The target is Immunity protein 8 of a polymorphic toxin system, from an unclassified Microbacterium.

Target sequence: MKLDSGVITAELRYIYSTDIDVDTYRSPTPDDDGQWIRLIVGPKDALGEESLDVLVCTSHWLAREIRDNGPRLVRHTLLMPEFDIHTAEAILRREVEKATGETWEDVAQSLVQTGYWEFDSYRP
Starting binder, a 92-residue minibinder: DRRERRRRTEKQIKKFLRILRVQARKINRMQRRKRFVNIERLKIQKERLERLIRRIESLKERNPSFAPELEKLIEFARKLLRRIKKLIREVQ

This is the structural model for those sequences.
């Protein structure tokens, strides 16, 4: 495969969670659930890999989180009426695959808007 | 049935290994660029790794025939946890 067009597109390779098995998980409370999902992304048809963290949750879960732990600035969150990992993956794939650019580094940097990257804060 | 249960366990072991390898690569990148590391994200990764270790231990309890393989995964995860804890101290 020859990739000399000058435009690189992000691809969602797979997802996983450290807390649940995304292939088998069925939420016991679909209207009140929240799970951190790690996205493995890379350039389409090429080598390269980054990982981004996204919170996938319902409004009831988020309301309880805020009640228990106080106010928070909500970022990098997919809010769903009912928790459904397959629907979440499809939505996240669409968002990831909109990212394009001249270099993989530029594309990966733009994906910080979708999910938490380990370097999305600068500490002097 | 026993064959299918064995296949599911082997698949889960491969999934855990993949997760730990990704975490190791993230730790390596953070160690090289400590001044850009988000400390709150690092603390969250520590907590997730602690929960992951408990998941691997639970799988080992349910599947004694895989104990040697699962003990290797647990040791790998514990080494990563020590690296995260050290990195947290260095970044604070």
């Amino acid at each position: 495969m020859k990739l000399d067009s000058g435009v690189i597109t992000a691809e969602l390779r797979y997802i996983y969670s450290t807390d649940i098995d995304v292939d088998t998980y069925r939420s016991p409370t679909p209207d009140d659930d929240g799970q951190w999902i790690r996205l493995i992304v890379g350039p389409k048809d090429a080598l390269g890999e980054e990982s981004l963290d996204v919170l996938v949750c319902t409004s009831h879960w988020l309301a309880r989180e805020i009640r228990d732990n106080g106010p928070r600035l909500v970022r990098h969150t997919l809010l769903m009426p009912e928790f459904d990992i397959h629907t979440a993956e499809a939505i996240l794939r669409r968002e990831v695959e909109k990212a394009t650019g001249e270099t993989w580094e530029d594309v990966a940097q733009s994906l910080v808007q979708t999910g938490y990257w380990e370097f999305d804060s600068y500490r002097p | 049935d026993r064959r299918e249960r064995r296949r599911r366990t082997e698949k889960q072991i491969k999934k855990f290994l993949r997760i730990l390898r990704v975490q190791a690569r993230k730790i390596n990148r953070m160690q090289r660029r400590k001044r850009f590391v988000n400390i709150e994200r690092l603390k969250i990764q520590k907590e997730r790794l602690e929960r992951l270790i408990r998941r691997i231990e639970s799988l080992k309890e349910r599947n004694p025939s895989f104990a040697p393989e699962l003990e290797k995964l647990i040791e790998f995860a514990r080494k990563l946890l020590r690296r995260i804890k050290k990195l947290i101290r260095e970044v604070q």

No laboratory affinity measurement stands behind anything below: the structures and the binding outcomes alike are computed predictions.

Suppose Phe36Ser were introduced into the starting binder, our first incumbent. What would happen to its binding? It would probably weaken, and by a large margin, so the incumbent stays. Phe36 sits in the loop between the binder's two helices, where its ring packs against the target's Tyr122. With serine, the model no longer settles on a dependable pose, so no new contact can be read. A likely reason is that serine is too small and polar to replace an aromatic ring beside another one.

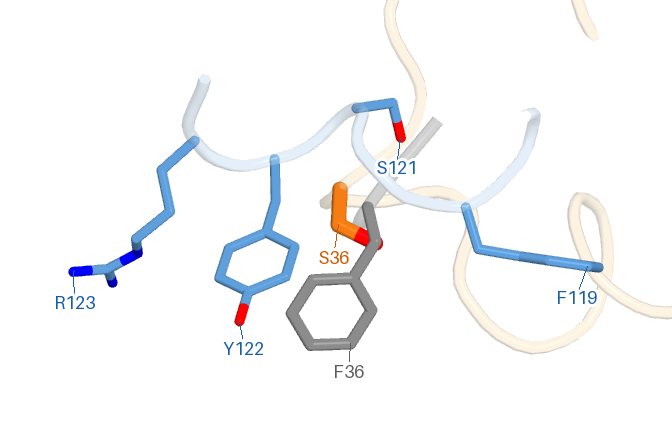
Phe36Ser in close-up, with the old side chain in gray, the new one in orange, and the target's Phe119, Ser121, Tyr122 and Arg123 in blue. Throughout, dashed lines are the polar contacts of just the one model drawn; the text follows the consensus of the predictions, so the two can differ.

Gain or loss from Arg48Thr? Loss, and a large one by prediction; the incumbent is kept. Arg48, on the binder's second helix, packs on the target's Thr18 and Trp36 and forms a salt bridge with Asp53, although the target's Arg38, a like charge, is also close. The threonine variant has no reliable modelled pose. Threonine is short and uncharged, so it presumably can't supply either the reach or the charge that Asp53 was meeting.

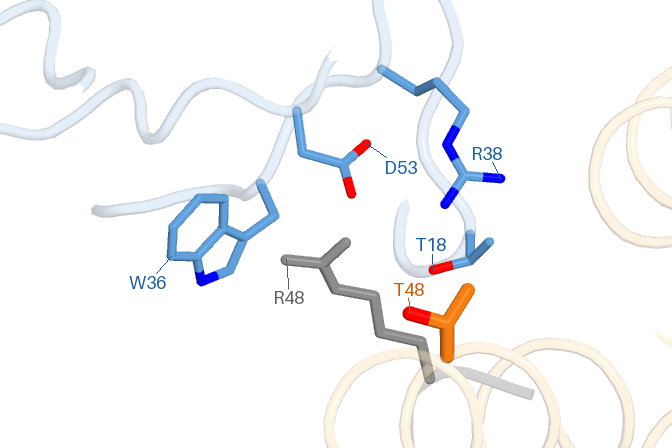
Arg48Thr, laid onto the earlier design's pose, with the target's Thr18, Trp36, Arg38 and Asp53.

Is the Arg25Gln variant a stronger binder than the incumbent? No, it is predicted to be weaker, and the incumbent remains. Arg25 lies on the first helix and makes a salt bridge with the target's Glu49. Glutamine in its place has only a marginal contact with that residue. The plain inference is lost charge: glutamine is polar but neutral, and so can't pair with an acid as arginine does.

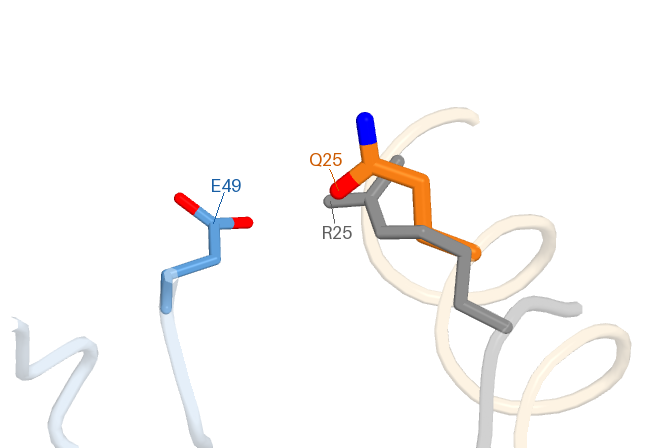
Arg25Gln, shown with the target's Glu49.

Suppose Arg33Thr were introduced into the binder. What would happen to its binding? The prediction is a steep drop, so the edit is not carried forward. Arg33 is in the loop, where it packs on the target's Phe119. Once it becomes threonine, the model can't place the complex with confidence. Threonine has much less side chain to lay against a phenylalanine, which may be part of the problem.

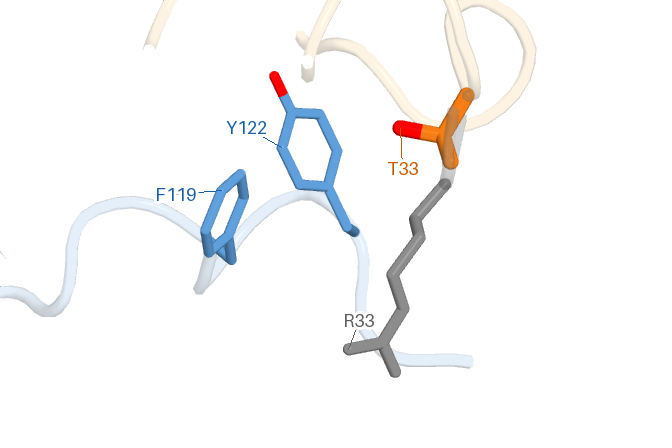
Arg33Thr, with the target's Phe119 and Tyr122.

Gain or loss from Leu52Met? Loss, predicted to be large, and the incumbent holds its place. Leu52 is on the second helix and has only a slight contact with the target's Thr18. Methionine actually packs on Thr18 more fully. The contacts therefore don't explain this result, and it is a useful caution: more touching at one position need not mean a better predicted binder.

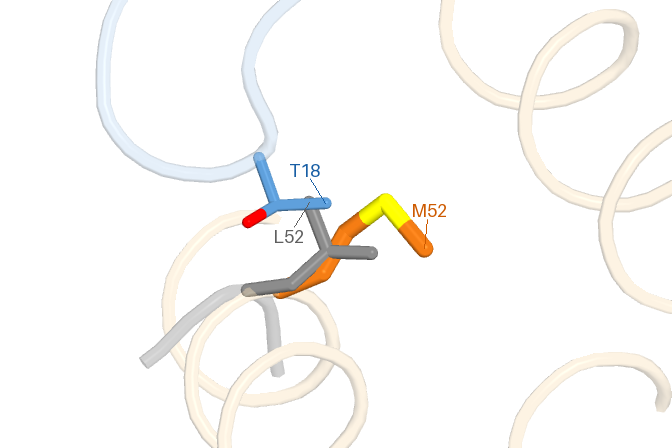
Leu52Met, with the target's Thr18.

Is the Met30Trp variant a stronger binder than the incumbent? Yes, much stronger by prediction, and it becomes the new incumbent. Met30, on the first helix, packs on the target's Glu118 and Phe119. Tryptophan keeps both contacts, and its side chain adds a hydrogen bond to the backbone of Glu118. Nearby, the binder's Arg29 now packs on Glu50 and Glu118. A large aromatic side chain that can also hydrogen-bond seems well suited to this spot beside a phenylalanine.

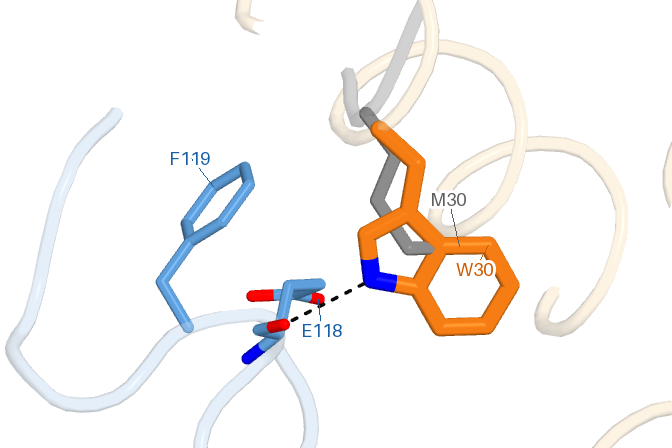
Met30Trp, with the target's Glu118 and Phe119.

Suppose Gln23Glu were introduced into the binder. What would happen to its binding? It would likely improve, and the edit is carried forward. Gln23, on the first helix, hydrogen-bonds to the target's Arg38. Glutamate replaces that with a salt bridge, and also packs on and hydrogen-bonds to Tyr16. Some contacts are lost elsewhere, including a hydrogen bond from the binder's Lys26 to the backbone of Ser51. The added negative charge facing an arginine probably accounts for much of the benefit.

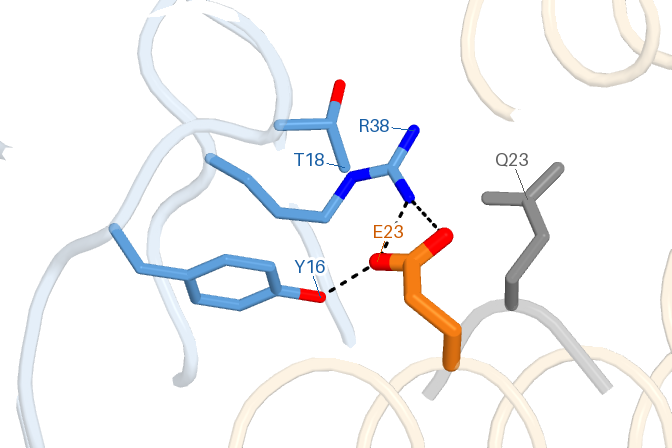
Gln23Glu, with the target's Tyr16, Thr18 and Arg38.

Gain, loss or no change from Phe36Ile? No real change is predicted, so the incumbent stays. In this incumbent the loop residue Phe36 packs on both Phe119 and Tyr122 of the target. Isoleucine gives up Tyr122 but still packs on Phe119. It is smaller than phenylalanine but just as greasy, which may be enough here.

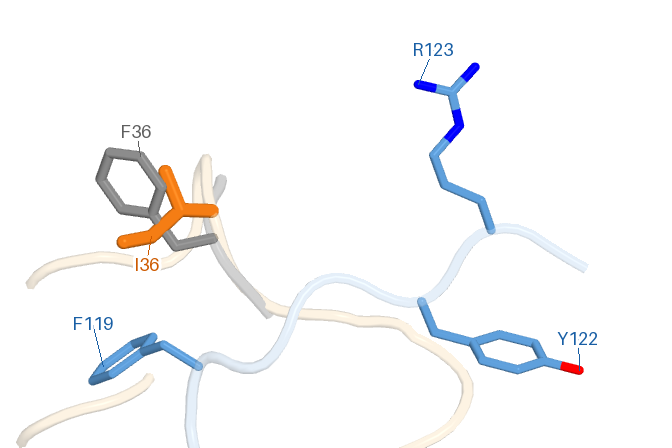
Phe36Ile, with the target's Phe119, Tyr122 and Arg123.

Is the Arg33Leu variant a stronger binder than the incumbent? No, it is predicted to be far weaker, and it is set aside. Leucine still packs on the target's Phe119, as the loop arginine did, so that contact can't explain the fall. Farther off, the binder's Val22 loses its packing on Tyr14 and Ile40. What leucine lacks is arginine's positive charge, as threonine did at this position, but no charged partner shows up in the contacts, so the cause stays open.

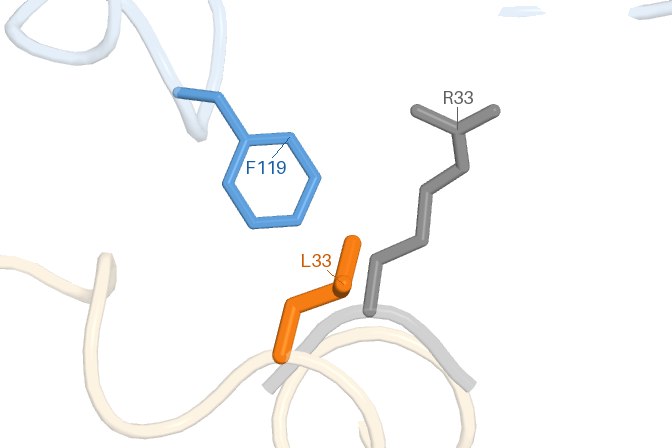
Arg33Leu, with the target's Phe119.

Suppose Ile19Glu were introduced into the binder. What would happen to its binding? It would probably weaken severely, and the incumbent is unchanged. Ile19, on the first helix, packs on the target's Tyr16. Glutamate still packs there, and residue 19's backbone gains a hydrogen bond to Tyr16, yet the neighboring Val22 and Glu23 lose packing on Tyr14 and Tyr16 respectively. A likely cost is placing a charge where a greasy side chain had rested against a ring.

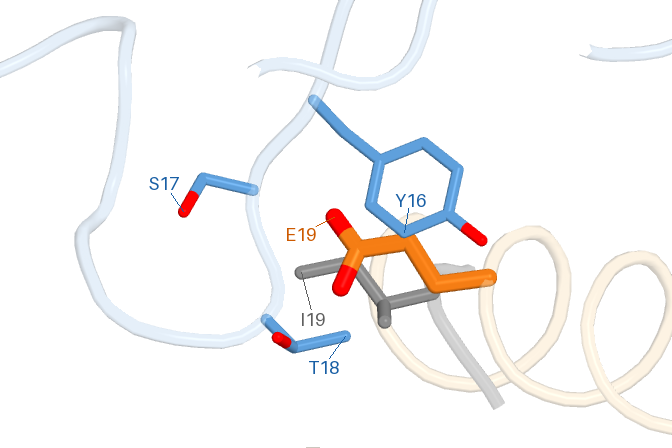
Ile19Glu, with the target's Tyr16, Ser17 and Thr18.

Gain, loss or no change from Phe36Met? No change to speak of, by prediction, and the incumbent stays. Like isoleucine before it, methionine in the loop keeps the packing on the target's Phe119 and drops Tyr122. The shared feature is a sizeable hydrophobic side chain, which serine lacked.

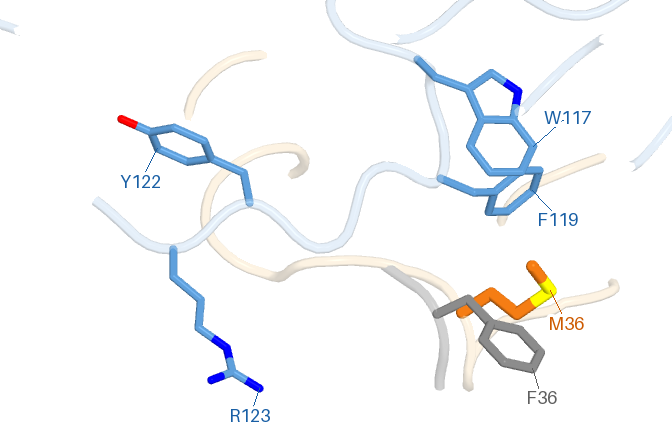
Phe36Met, with the target's Trp117, Phe119, Tyr122 and Arg123.

Is the Glu23Ile variant a stronger binder than the incumbent? No, it is predicted to be much weaker, so Glu23 stays. This first-helix glutamate pairs with the target's Arg38 and hydrogen-bonds to Tyr16. With isoleucine, the model finds no pose it can trust. Isoleucine can neither balance the arginine's charge nor hydrogen-bond through its side chain, which is a reasonable explanation for the drop.

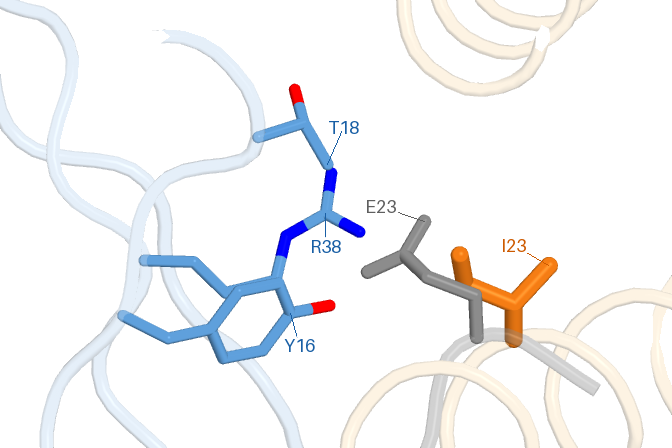
Glu23Ile, with the target's Tyr16, Thr18 and Arg38.

Suppose Lys26Leu were introduced into the binder. What would happen to its binding? It would likely improve, and the variant becomes the incumbent. On the first helix, Lys26 has a salt bridge with the target's Glu118 and a hydrogen bond to Ser51, but it also sits near the like-charged Arg38. Leucine gives up both polar contacts and packs on Arg38 and Ser51 instead. Removing a positive charge from beside an arginine may outweigh what is lost.

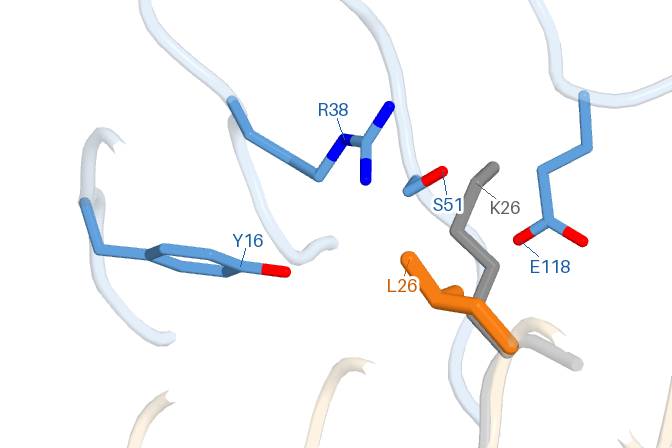
Lys26Leu, with the target's Tyr16, Arg38, Ser51 and Glu118.

Gain or loss from Gln12Tyr and Arg25Glu together? Loss, by prediction, and neither edit is kept. Both are on the first helix. Gln12 has no steady contact with the target, while Tyr12 packs on Asp21. Arg25 loses its salt bridge with Glu49 and its hydrogen bond to Tyr14, and Glu25 holds nothing steadily. Setting an acid opposite an acid is a plausible cause, in keeping with the earlier glutamine result, but the pair doesn't separate the two effects.

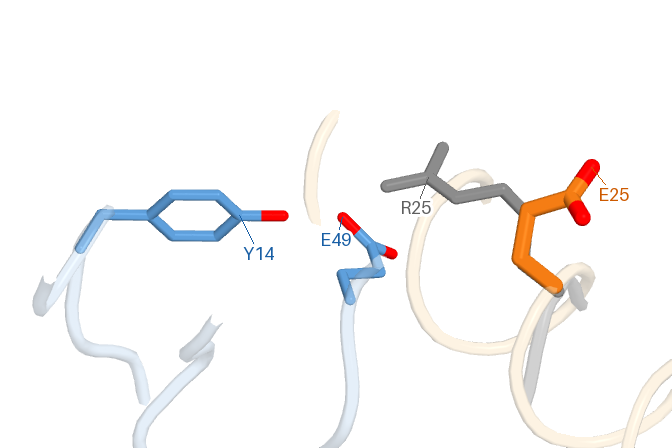
The Arg25Glu edit, with the target's Tyr14 and Glu49.

Is the Phe36Met variant, now tried on the newer incumbent, a stronger binder? No, it is predicted to be equivalent, and the incumbent stays. Phe36 here packs on the target's Phe119 and Arg123, and its backbone hydrogen-bonds with that of Asp120. Methionine keeps only the Phe119 packing, and the binder's Asn38 loses its contacts with Asp120 too. That so much can go without a predicted penalty suggests that the Phe119 contact matters most at this position.

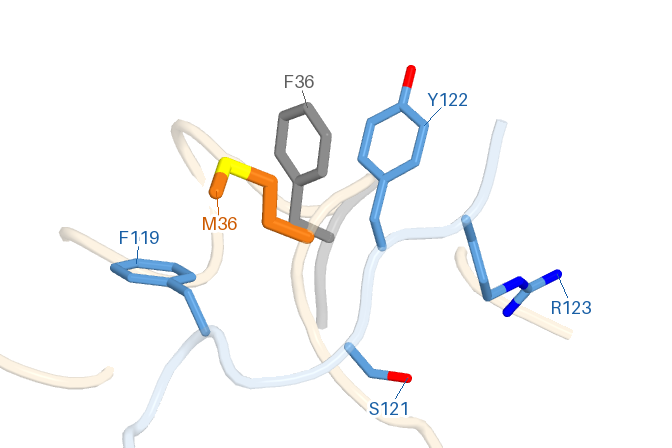
Phe36Met on the newer incumbent, with the target's Phe119, Ser121, Tyr122 and Arg123.

Suppose Val22Ile and Gln45Glu were introduced together. What would happen to binding? It would likely improve, and both are carried forward. On the first helix, Ile22 packs on the target's Tyr14, Tyr16 and Ile40, just as Val22 did. On the second, residue 45 goes from a hydrogen bond with Arg38 to a salt bridge. A slightly larger greasy side chain and a new negative charge both fit their surroundings, but nothing here shows which one matters.

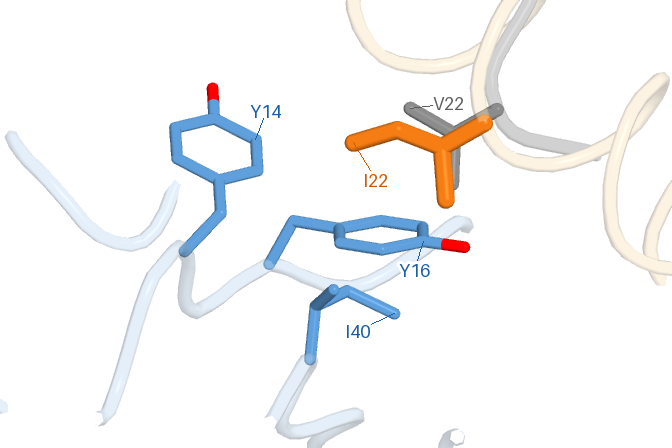
The Val22Ile edit, with the target's Tyr14, Tyr16 and Ile40.

Gain or loss from Arg25His and Val37Tyr together? Loss, by prediction, and the incumbent keeps its place. On the first helix, Arg25 packs on and pairs with the target's Glu49; His25 makes no steady contact. In the loop, Val37 packs on Phe119, and Tyr37 makes no steady contact either. Histidine is shorter than arginine and less reliably charged, which may contribute, but the two edits can't be told apart.

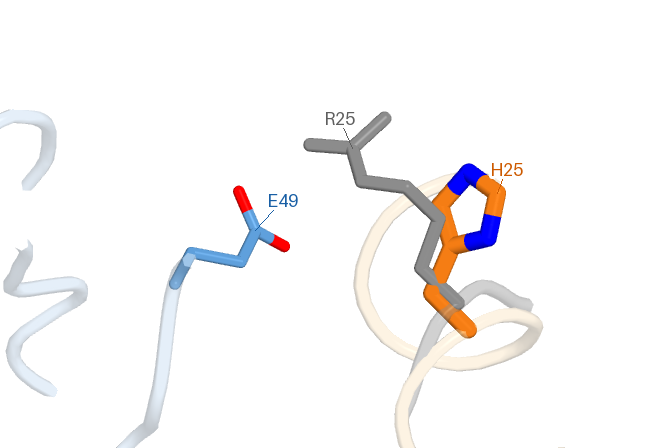
The Arg25His edit, with the target's Glu49.

The best design overall is therefore the incumbent carrying Met30Trp, Gln23Glu, Lys26Leu, Val22Ile and Gln45Glu, predicted to bind far better than the starting binder.

Final binder: DRRERRRRTEKQIKKFLRILRIEARLINRWQRRKRFVNIERLKIEKERLERLIRRIESLKERNPSFAPELEKLIEFARKLLRRIKKLIREVQ

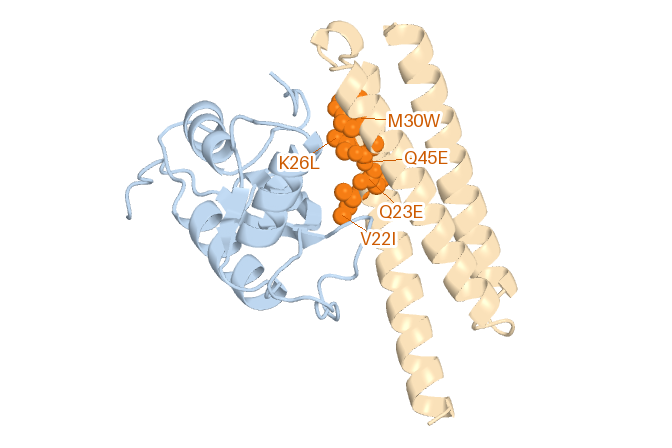
The whole final complex, with the target in pale blue, the binder in pale orange, and the side chains that differ from the start as orange spheres.

What does this target want from a binder? The predictions favor a first helix with a greasy stripe: isoleucine at 19 and isoleucine or valine at 22, against Tyr14, Tyr16 and Ile40. They favor tryptophan at 30, near Glu118 and Phe119, and leucine rather than lysine at 26.

Charge should answer charge. The target's Arg38 favors an acid at 23, and perhaps at 45, though that edit was tried only alongside another. Glu49 favors arginine at 25: glutamine was predicted to be worse, as were glutamate and histidine, each with a companion edit. Arginine at 48 appears to matter beside Trp36 and Asp53. Lys15, Arg41 and Arg51 also pair with target acids in the final model, but they were never varied.

In the loop, position 36 accepts phenylalanine, isoleucine or methionine, but not serine. Arginine at 33 is best left alone, as is leucine at 52, even though the contacts don't fully say why. What to avoid, on these predictions, is a small polar side chain in the loop's greasy contact at 36, a charge at 19, a greasy residue at 23, and the loss of positive charge facing Glu49.